Engineer: The target is a SWIM-type domain-containing protein from Micromonosporaceae.

Target sequence: MTWWSKRWPRALEALGLSYPDNRLVRARALIRGGAVDDLLVSPGEITAWVDYPRKTFGVSLRVPVLDEAAWAAESGRIAARVGSLAALLDDRLPEDMLSLFPGEGELAVECPCGRGLCVHVVVVHLAFADLFEEDPFLLPLLRGRGREELLAGVRAAMPPVPEAGPPVGVAVGDVDVAGFFDGDREGLSAW

Starting minibinder: MARLYAKKEDNFLAFIVEAESEEEVDRIVDELIEYAKERGELYLTRYKEGGREVALLIVRLRQ

Backbone model:
């Protein structure tokens, strides 16, 4: 289980769920039993239908989307670290993106059953965690940027390429690339 | 003409290749891959910036 999928359930603690809780056990059983349908992630919202116990409930989880300035800051942090760039290119969530997880007071839940933090809400929250394990880009999407928009913003935040980089129009062997791979700290232009 | 830029950070090597054409970028990237393929996992993306073609190649070095 990935670190980001393990992290996601903490938002339920901010809403008053403590561990252990019977709603967690029931929610897991309901997910395995196919009670969740049409789970949809969009900017600011997770929605799904939960069929339990005798009726289907339309559940909504809402979080604020990030504005342009907040996304620029996030993109800049990611672009500044090669490991974070590599994680995104490997379809993994970089730890820099911990800031995207809903903070205290950011997660708003709605269910027609009227019970607040009901089993239906817990079901949808945990069903999202299952999808999120397989697709870490669901969290950026929830906060306002799908995968392609996120990657474009990160690329735009990368430092400008220096004018005076080594020319490689003939062959890579004209540049000491092999030395660089073997741990020598020569001679290629930094970005 | 093409340009090659590089950076080492932790267990990662990163290369940026920029040129006017995709073919020139791809040729250089293919040569870089020859050096990199036995050293670790490779991640590659291509994009345009300022009218030039760019490739970013990252190598996560094996221990």
């Amino acid at each position: 289980m990935t670190w980001w999928s393990k992290r996601w359930p903490r938002a339920l603690e901010a809403l008053g769920l403590s561990y252990p809780d019977n709603r967690l056990v029931r929610a897991r059983a309901l997910i395995r039993g196919g009670a969740v349908d049409d789970l949809l992630v969009s900017p600011g919202e997770i929605t799904a239908w939960v069929d339990y116990p005798r009726k289907t409930f339309g559940v909504s989880l809402r979080v604020p989307v990030l504005d342009e300035a907040a996304w620029a800051a996030e993109s800049g942090r990611i672009a500044a670290r090669v490991g974070s760039l590599a994680a995104l290119l490997d379809d993994r969530l970089p730890e820099d993106m911990l800031s995207l997880f809903p903070g205290e007071g950011e997660l708003a839940v709605e269910c027609p059953c009227g019970r607040g933090l009901c089993v239906h809400v817990v079901v949808v929250h945990l069903a999202f965690a299952d999808l999120f394990e397989e697709d870490p880009f669901l969290l950026p999407l929830l906060r306002g940027r799908g995968r392609e928009e996120l990657l474009a913003g990160v690329r735009a935040a990368m430092p400008p390429v220096p004018e005076a980089g080594p020319p490689v129009g003939v062959a890579v062997g004209d540049v000491d690339v092999a030395g660089f791979f073997d741990g020598d700290r020569e001679g290629l232009s930094a970005w | 003409m093409a340009r090659l830029y590089a950076k080492k950070e932790d267990n990662f090597l990163a290369f940026i290749v920029e040129a006017e054409s995709e073919e020139e970028v791809d040729r250089i990237v293919d040569e870089l891959i020859e050096y990199a393929k036995e050293r670790g996992e490779l991640y590659l993306t291509r994009y345009k910036e300022g009218g030039r073609e760019v490739a970013l190649l990252i190598v996560r070095l094996r221990q």

Analyst: All the structures and binding outcomes here are computed predictions, and none is a measurement.

Engineer: The first trial changes the binder's leucine 4 to isoleucine, in the first strand. What happens?

Analyst: Predicted affinity is about the same, so the starting design remains the current lead. Leu4 only grazes the target's Pro166, Val168, Leu188 and Ser189. Ile4 rests against Leu188 and makes a backbone hydrogen bond with Ser189, but this closer fit brings no clear gain.

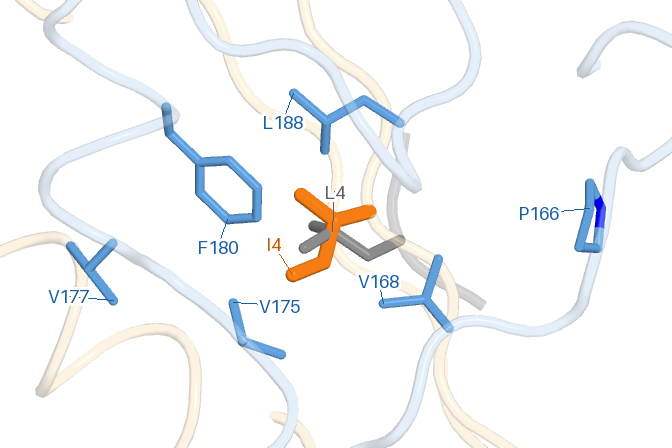
Leucine 4 to isoleucine near the target's Val168 and Leu188, with the old side chain gray, the new one orange and target residues blue. Only one of the repeated predictions is pictured each time, with dashes for its possible hydrogen bonds; the text follows the consensus of the predictions, so the two can differ.

Engineer: What about its neighbor, tyrosine 5 to glutamate?

Analyst: The predicted effect is strongly negative. Tyr5 lies against the target's Val161, Pro162, Gly165 and Ser189, and hydrogen bonds to the Pro162 backbone. Glu5 only touches Pro162, and new contacts from the binder's Arg3 do not compensate. A broad ring probably covers this loop better than a smaller, charged side chain.

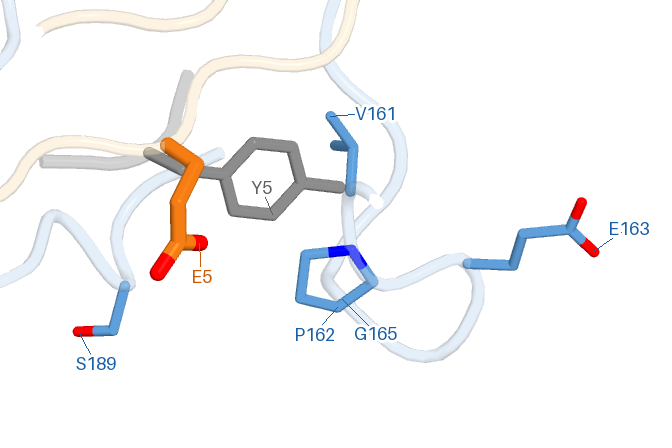
Tyrosine 5 to glutamate, with the target's Val161, Pro162, Gly165 and Ser189.

Engineer: And isoleucine 58 to valine, in the fourth strand?

Analyst: That is expected to be a much weaker binder. Ile58 fits against Val82 and the helical residues Leu85 and Ala86 of the target, while Val58 reaches only Val82. Removing a single carbon seems to leave this hydrophobic patch underfilled.

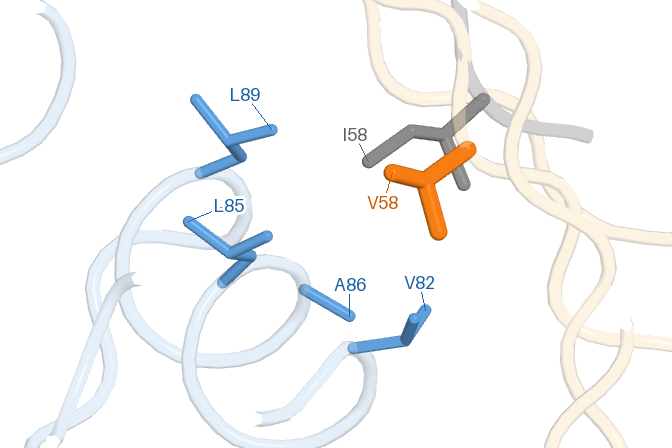
Isoleucine 58 to valine, with the target's Val82, Leu85 and Ala86.

Engineer: Suppose isoleucine 58 goes to phenylalanine, together with threonine 45 to tyrosine in the third strand.

Analyst: The pair is predicted to be severely damaging, and the model finds no reliable binding position. In the current lead, Thr45 touches the target's Leu89, beside the patch Ile58 fills. The rings may crowd that helix, though neither can be blamed individually.

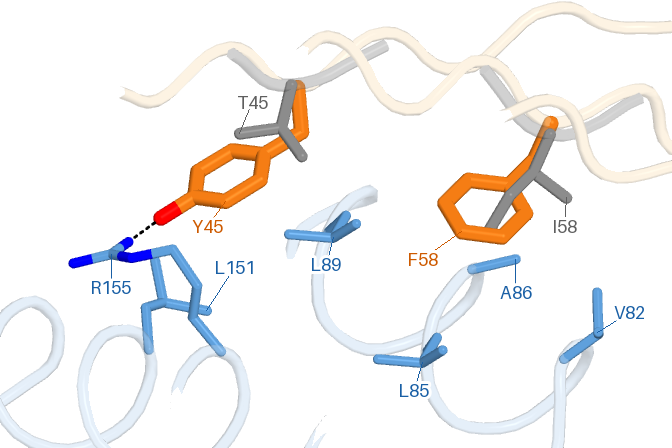
Threonine 45 to tyrosine and isoleucine 58 to phenylalanine, with the target's Val82, Leu85, Ala86 and Leu89.

Engineer: How does glutamate 18 to aspartate fare, in the second strand?

Analyst: It is predicted to be tolerated, with no real gain, so the current lead stands. Both side chains touch the target's Val161. Shortening the residue preserves its charge and that contact, which suggests its exact length matters little.

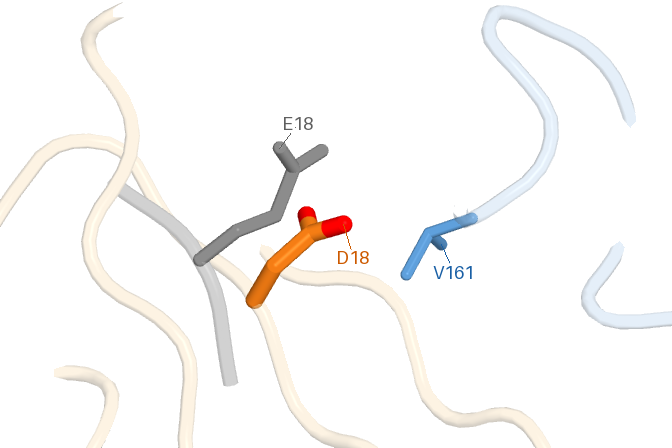
Glutamate 18 to aspartate beside the target's Val161.

Engineer: On the binder's helix, what does arginine 39 to tyrosine do?

Analyst: Predicted affinity is lower. Arg39 leans on the target's Phe181 and forms a salt bridge with Asp182. Tyr39 keeps the Phe181 contact but has no positive charge to pair with the aspartate, which is the likely cost.

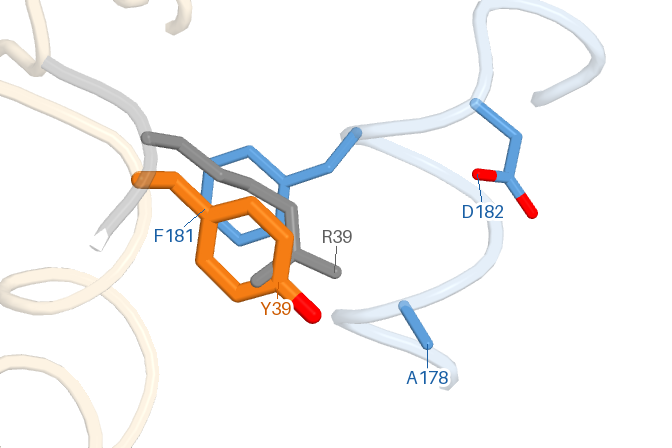
Arginine 39 to tyrosine, with the target's Phe181 and Asp182.

Engineer: This trial combines leucine 13 to methionine and alanine 14 to leucine, both in the second strand.

Analyst: The predicted effect is neutral, and neither is kept. Met13 adds the target's Phe180 to the Phe181 contact that Leu13 makes. Leu14 retains Ala14's contact with Val82 but loses Trp191, as do the binder's Lys7 and Ile16. The first strand's backbone hydrogen bonds also rearrange, so gains and losses may cancel.

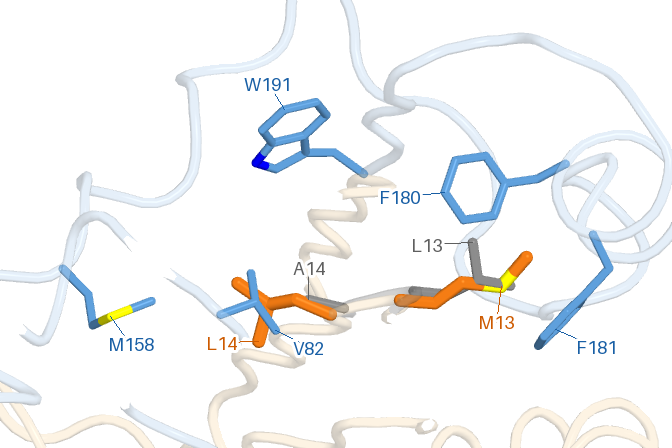
Leucine 13 to methionine and alanine 14 to leucine, with the target's Val82, Phe180, Phe181 and Trp191.

Engineer: In the same strand, what about phenylalanine 12 to tyrosine?

Analyst: Predicted affinity is higher, and this becomes the current lead. Either ring lies across the target's Val82, Gly83 and Ala86, where the tiny glycine and alanine leave room for a flat side chain. The binder's Lys8 gains a contact with Phe180, but no hydrogen bond to the target appears for the added hydroxyl, so the contacts do not fully explain the gain.

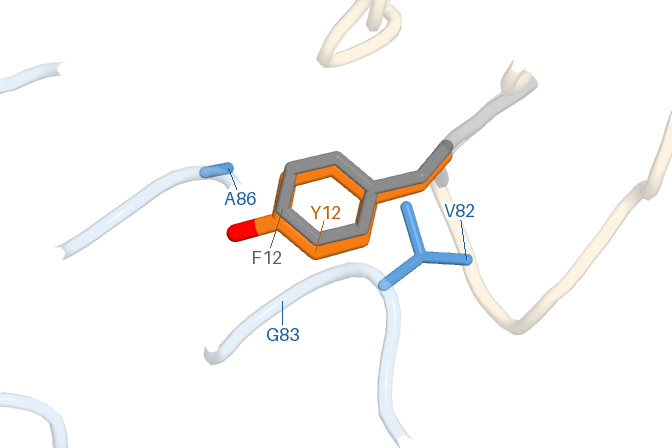
Phenylalanine 12 to tyrosine, with the target's Val82, Gly83 and Ala86.

Engineer: With Tyr12 in place, how does leucine 56 to glutamine do, in the fourth strand?

Analyst: It is far less likely to bind, by the model, which cannot place it confidently on the target. Leu56 sits against the target's Met158. A polar amide probably suits that oily neighbor poorly, and it could also unsettle the binder's own sheet.

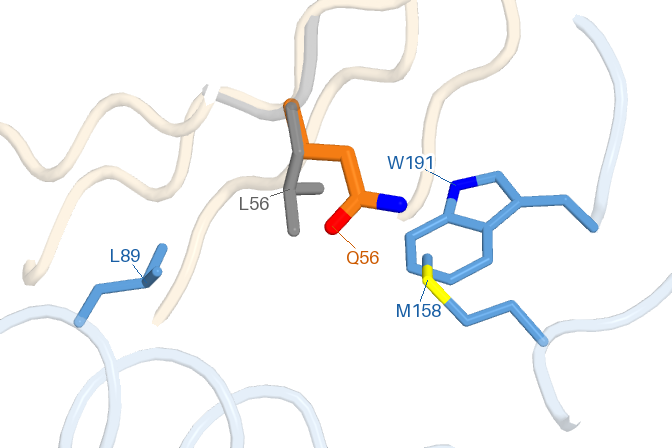
Leucine 56 to glutamine, overlaid on the earlier design's pose, with the target's Leu89, Met158 and Trp191.

Engineer: What about tyrosine 43 to glycine in the third strand, with valine 59 to leucine in the fourth?

Analyst: The predicted effect is again strongly negative, with no dependable arrangement of the complex. Tyr43 covers the target's Ala86, Leu89 and Asp90, whereas Val59 just brushes Phe181. Glycine removes that cover and tends to destabilize strands, making it the likelier cause, but this trial does not separate the substitutions.

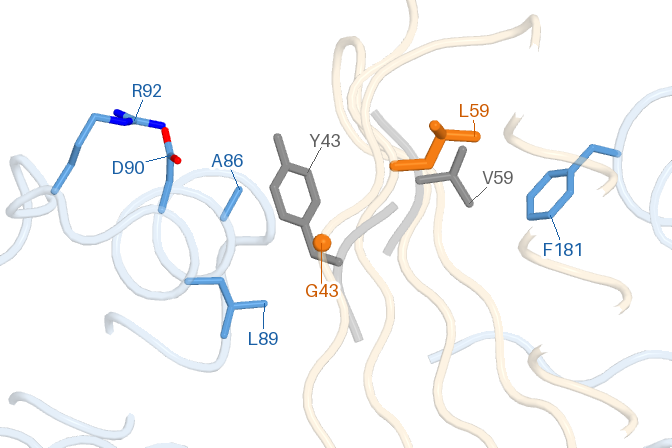
Tyrosine 43 to glycine and valine 59 to leucine, with the target's Ala86, Leu89, Asp90 and Phe181.

Engineer: Now leucine 56 goes to valine, along with glutamate 49 to glutamine in the third strand.

Analyst: This is expected to be a stronger binder, and both substitutions join the current lead. Val56 keeps the contact with the target's Met158 and, unlike glutamine at that position, stays hydrophobic. Glu49 has no steady partner, while Gln49 lightly touches the target's Arg155 and Ala156. Valine's preference for strands may help, but these small contact changes do not show which substitution is responsible.

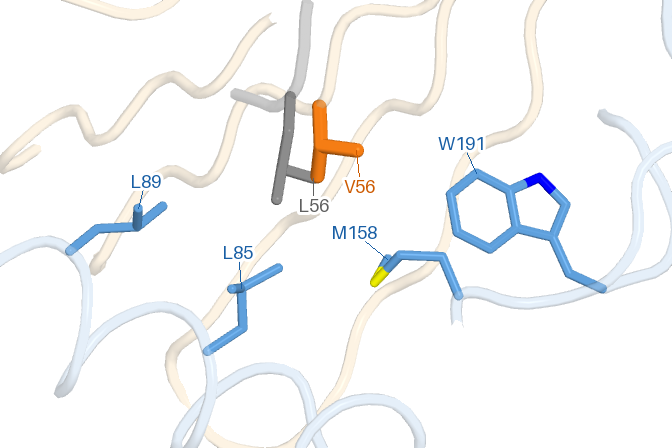
Leucine 56 to valine, with the target's Leu85, Leu89, Met158 and Trp191.

Engineer: Back on the helix, what happens with tyrosine 35 to arginine?

Analyst: Predicted affinity hardly moves, so Tyr35 stays. It contacts the target's Val177, Ala178 and Phe181, and hydrogen bonds to the Ala178 backbone. Arg35 retains only Val177, so the ring's other interactions appear dispensable.

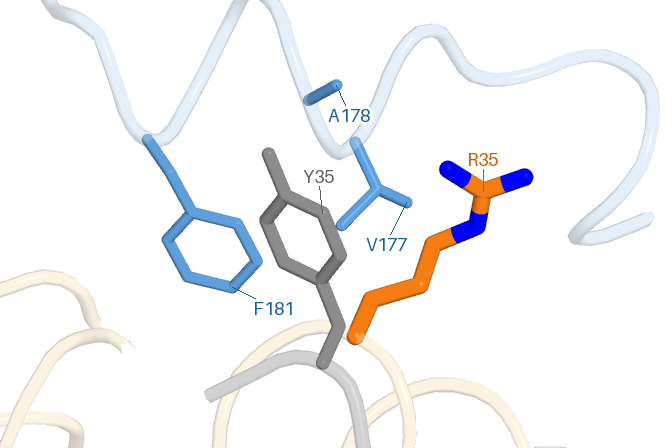
Tyrosine 35 to arginine, with the target's Val177, Ala178 and Phe181.

Engineer: And lysine 7 to tyrosine with glutamate 9 to arginine, both in the first strand?

Analyst: Together they make predicted affinity much lower. Lys7 rests on the target's Trp191, whereas Tyr7 meets Val82 and Pro159, and the binder shifts position. Glu9 lies against the target's Arg81 and Val82 and hydrogen bonds to the Val82 backbone, while Arg9 scarcely reaches Val82. The lost bond, a positive charge near Arg81 or the bulk of Tyr7 could each contribute.

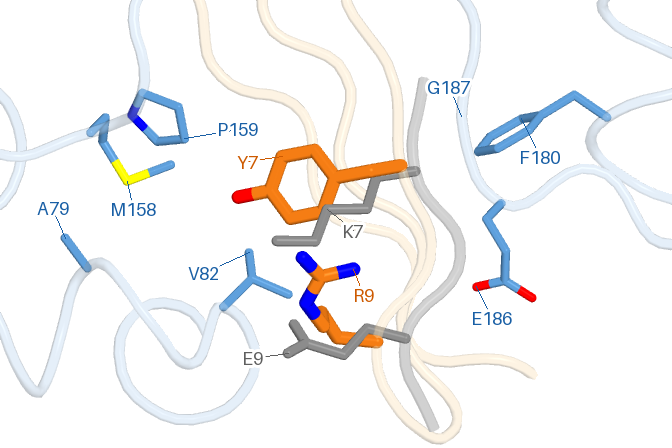
Lysine 7 to tyrosine and glutamate 9 to arginine, with the target's Val82, Met158 and Pro159.

Engineer: What does isoleucine 16 to phenylalanine do, in the second strand?

Analyst: It is predicted to be advantageous, and Phe16 enters the current lead. Ile16 touches the target's Pro159 and Trp191, while Phe16 settles against Val161. The binder's Tyr47 now reaches the target's Met158, Gln49 hydrogen bonds to the Met158 backbone, and Tyr5 meets Pro162, although Tyr5 and Lys7 lose Trp191. The larger ring may seat this stretch of target loop more snugly along the sheet.

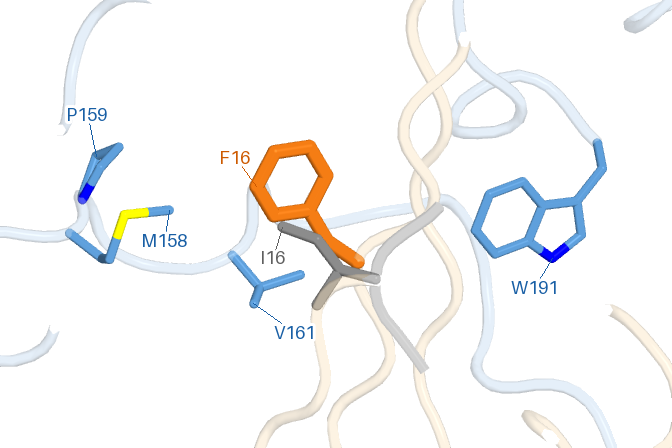
Isoleucine 16 to phenylalanine, with the target's Met158, Pro159, Val161 and Trp191.

Engineer: How about tyrosine 12 to valine, paired with alanine 36 to valine in the helix?

Analyst: The pair is less likely to bind, by the model. Val12 holds on to the target's Val82 but loses the ring's reach over Gly83 and Ala86. Val36 adds Trp191 to the Phe181 contact of Ala36, yet the binder shifts, and its Leu13 and Arg39 leave Phe181. Either the missing ring or extra bulk at position 36 could be responsible.

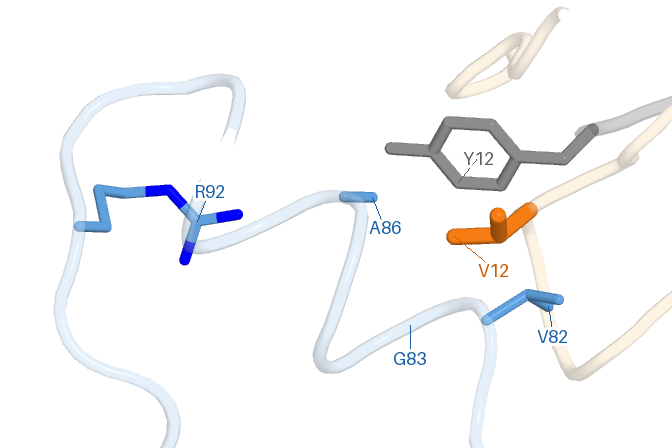
Tyrosine 12 to valine, with the target's Val82, Gly83 and Ala86.

Engineer: What if tyrosine 35 goes to alanine?

Analyst: The predicted effect is negligible, and the current lead is unchanged. Ala35 still touches the target's Val177 but gives up Phe181. The binder's Phe15 also loses Phe180 and Phe181, while Lys8 gains a hydrogen bond to the Phe181 backbone. As with arginine, the result suggests position 35 does not need a ring.

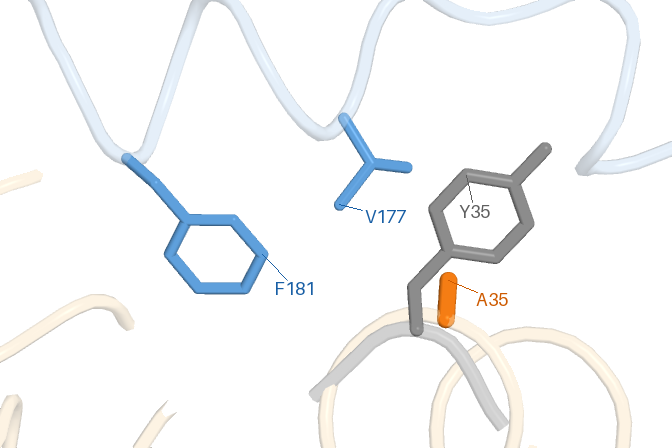
Tyrosine 35 to alanine, with the target's Val177 and Phe181.

Engineer: And tyrosine 5 to methionine, with aspartate 10 to serine in the loop after the first strand?

Analyst: That is expected to be a far weaker binder. Met5 trades Tyr5's contacts with the target's Pro162 and Ser189 for Leu188, and Ser10 loses Asp10's faint contact with Arg81. The binder's Tyr47 and Gln49 also let go of Met158. Together with the glutamate trial, this points to a need for the ring at position 5, though Ser10 may share the blame.

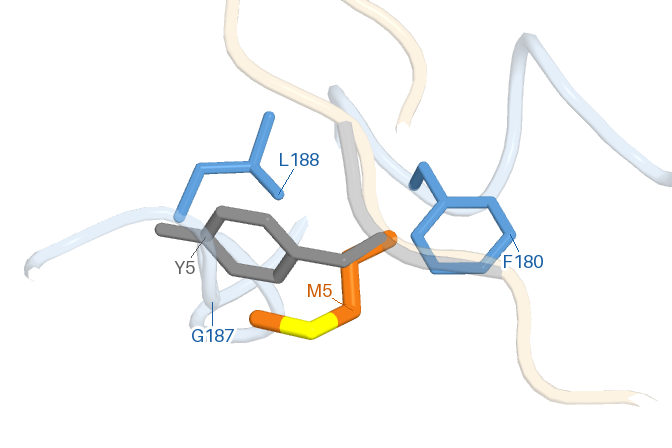
Tyrosine 5 to methionine, with the old binder overlaid on the new pose, near the target's Phe180, Gly187 and Leu188.

Engineer: Which design comes out best overall?

Analyst: The one carrying phenylalanine 12 to tyrosine, isoleucine 16 to phenylalanine, glutamate 49 to glutamine and leucine 56 to valine. Its predicted affinity is much higher than the starting design's, and its interface is modelled with confidence.

Final sequence: MARLYAKKEDNYLAFFVEAESEEEVDRIVDELIEYAKERGELYLTRYKQGGREVAVLIVRLRQ

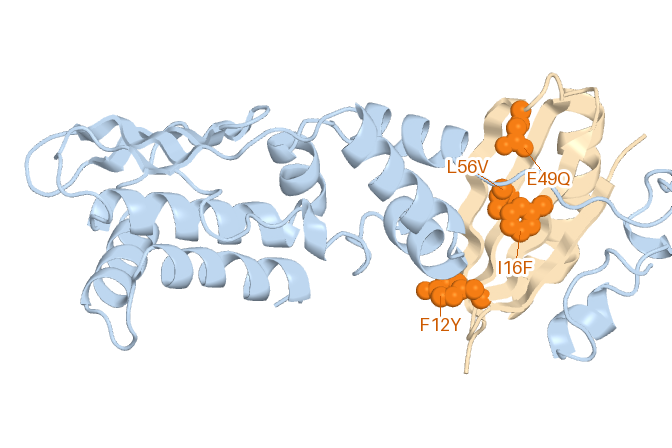
The whole final complex, with the target pale blue, the binder pale orange and side chains that differ from the start as orange spheres.

Engineer: So what does this target want from a binder?

Analyst: The predictions favor closely fitted, mostly hydrophobic cover over the target's surface from Val82 to Asp90. The binder supplies it with isoleucine at 58, tyrosine at 12 and, on less direct evidence, tyrosine at 43 and a small residue at 45. Along the target's loop from Met158 to Pro162, they favor tyrosine at 5 and phenylalanine at 16, with Gln49 bonding to the backbone and a hydrophobic residue at 56. The target's Phe180 and Phe181 meet nonpolar side chains such as the binder's Leu13 and Phe15, and its Asp182 is best matched by a positive charge at 39.

Binder positions 4, 18 and 35 accept the substitutions tried. The predictions argue against shortening Ile58, putting glutamine at 56, or removing the ring at 5 or the charge at 39. They also disfavor, as pairs, rings at 45 and 58, Gly43 with Leu59, Tyr7 with Arg9, and valines at 12 and 36.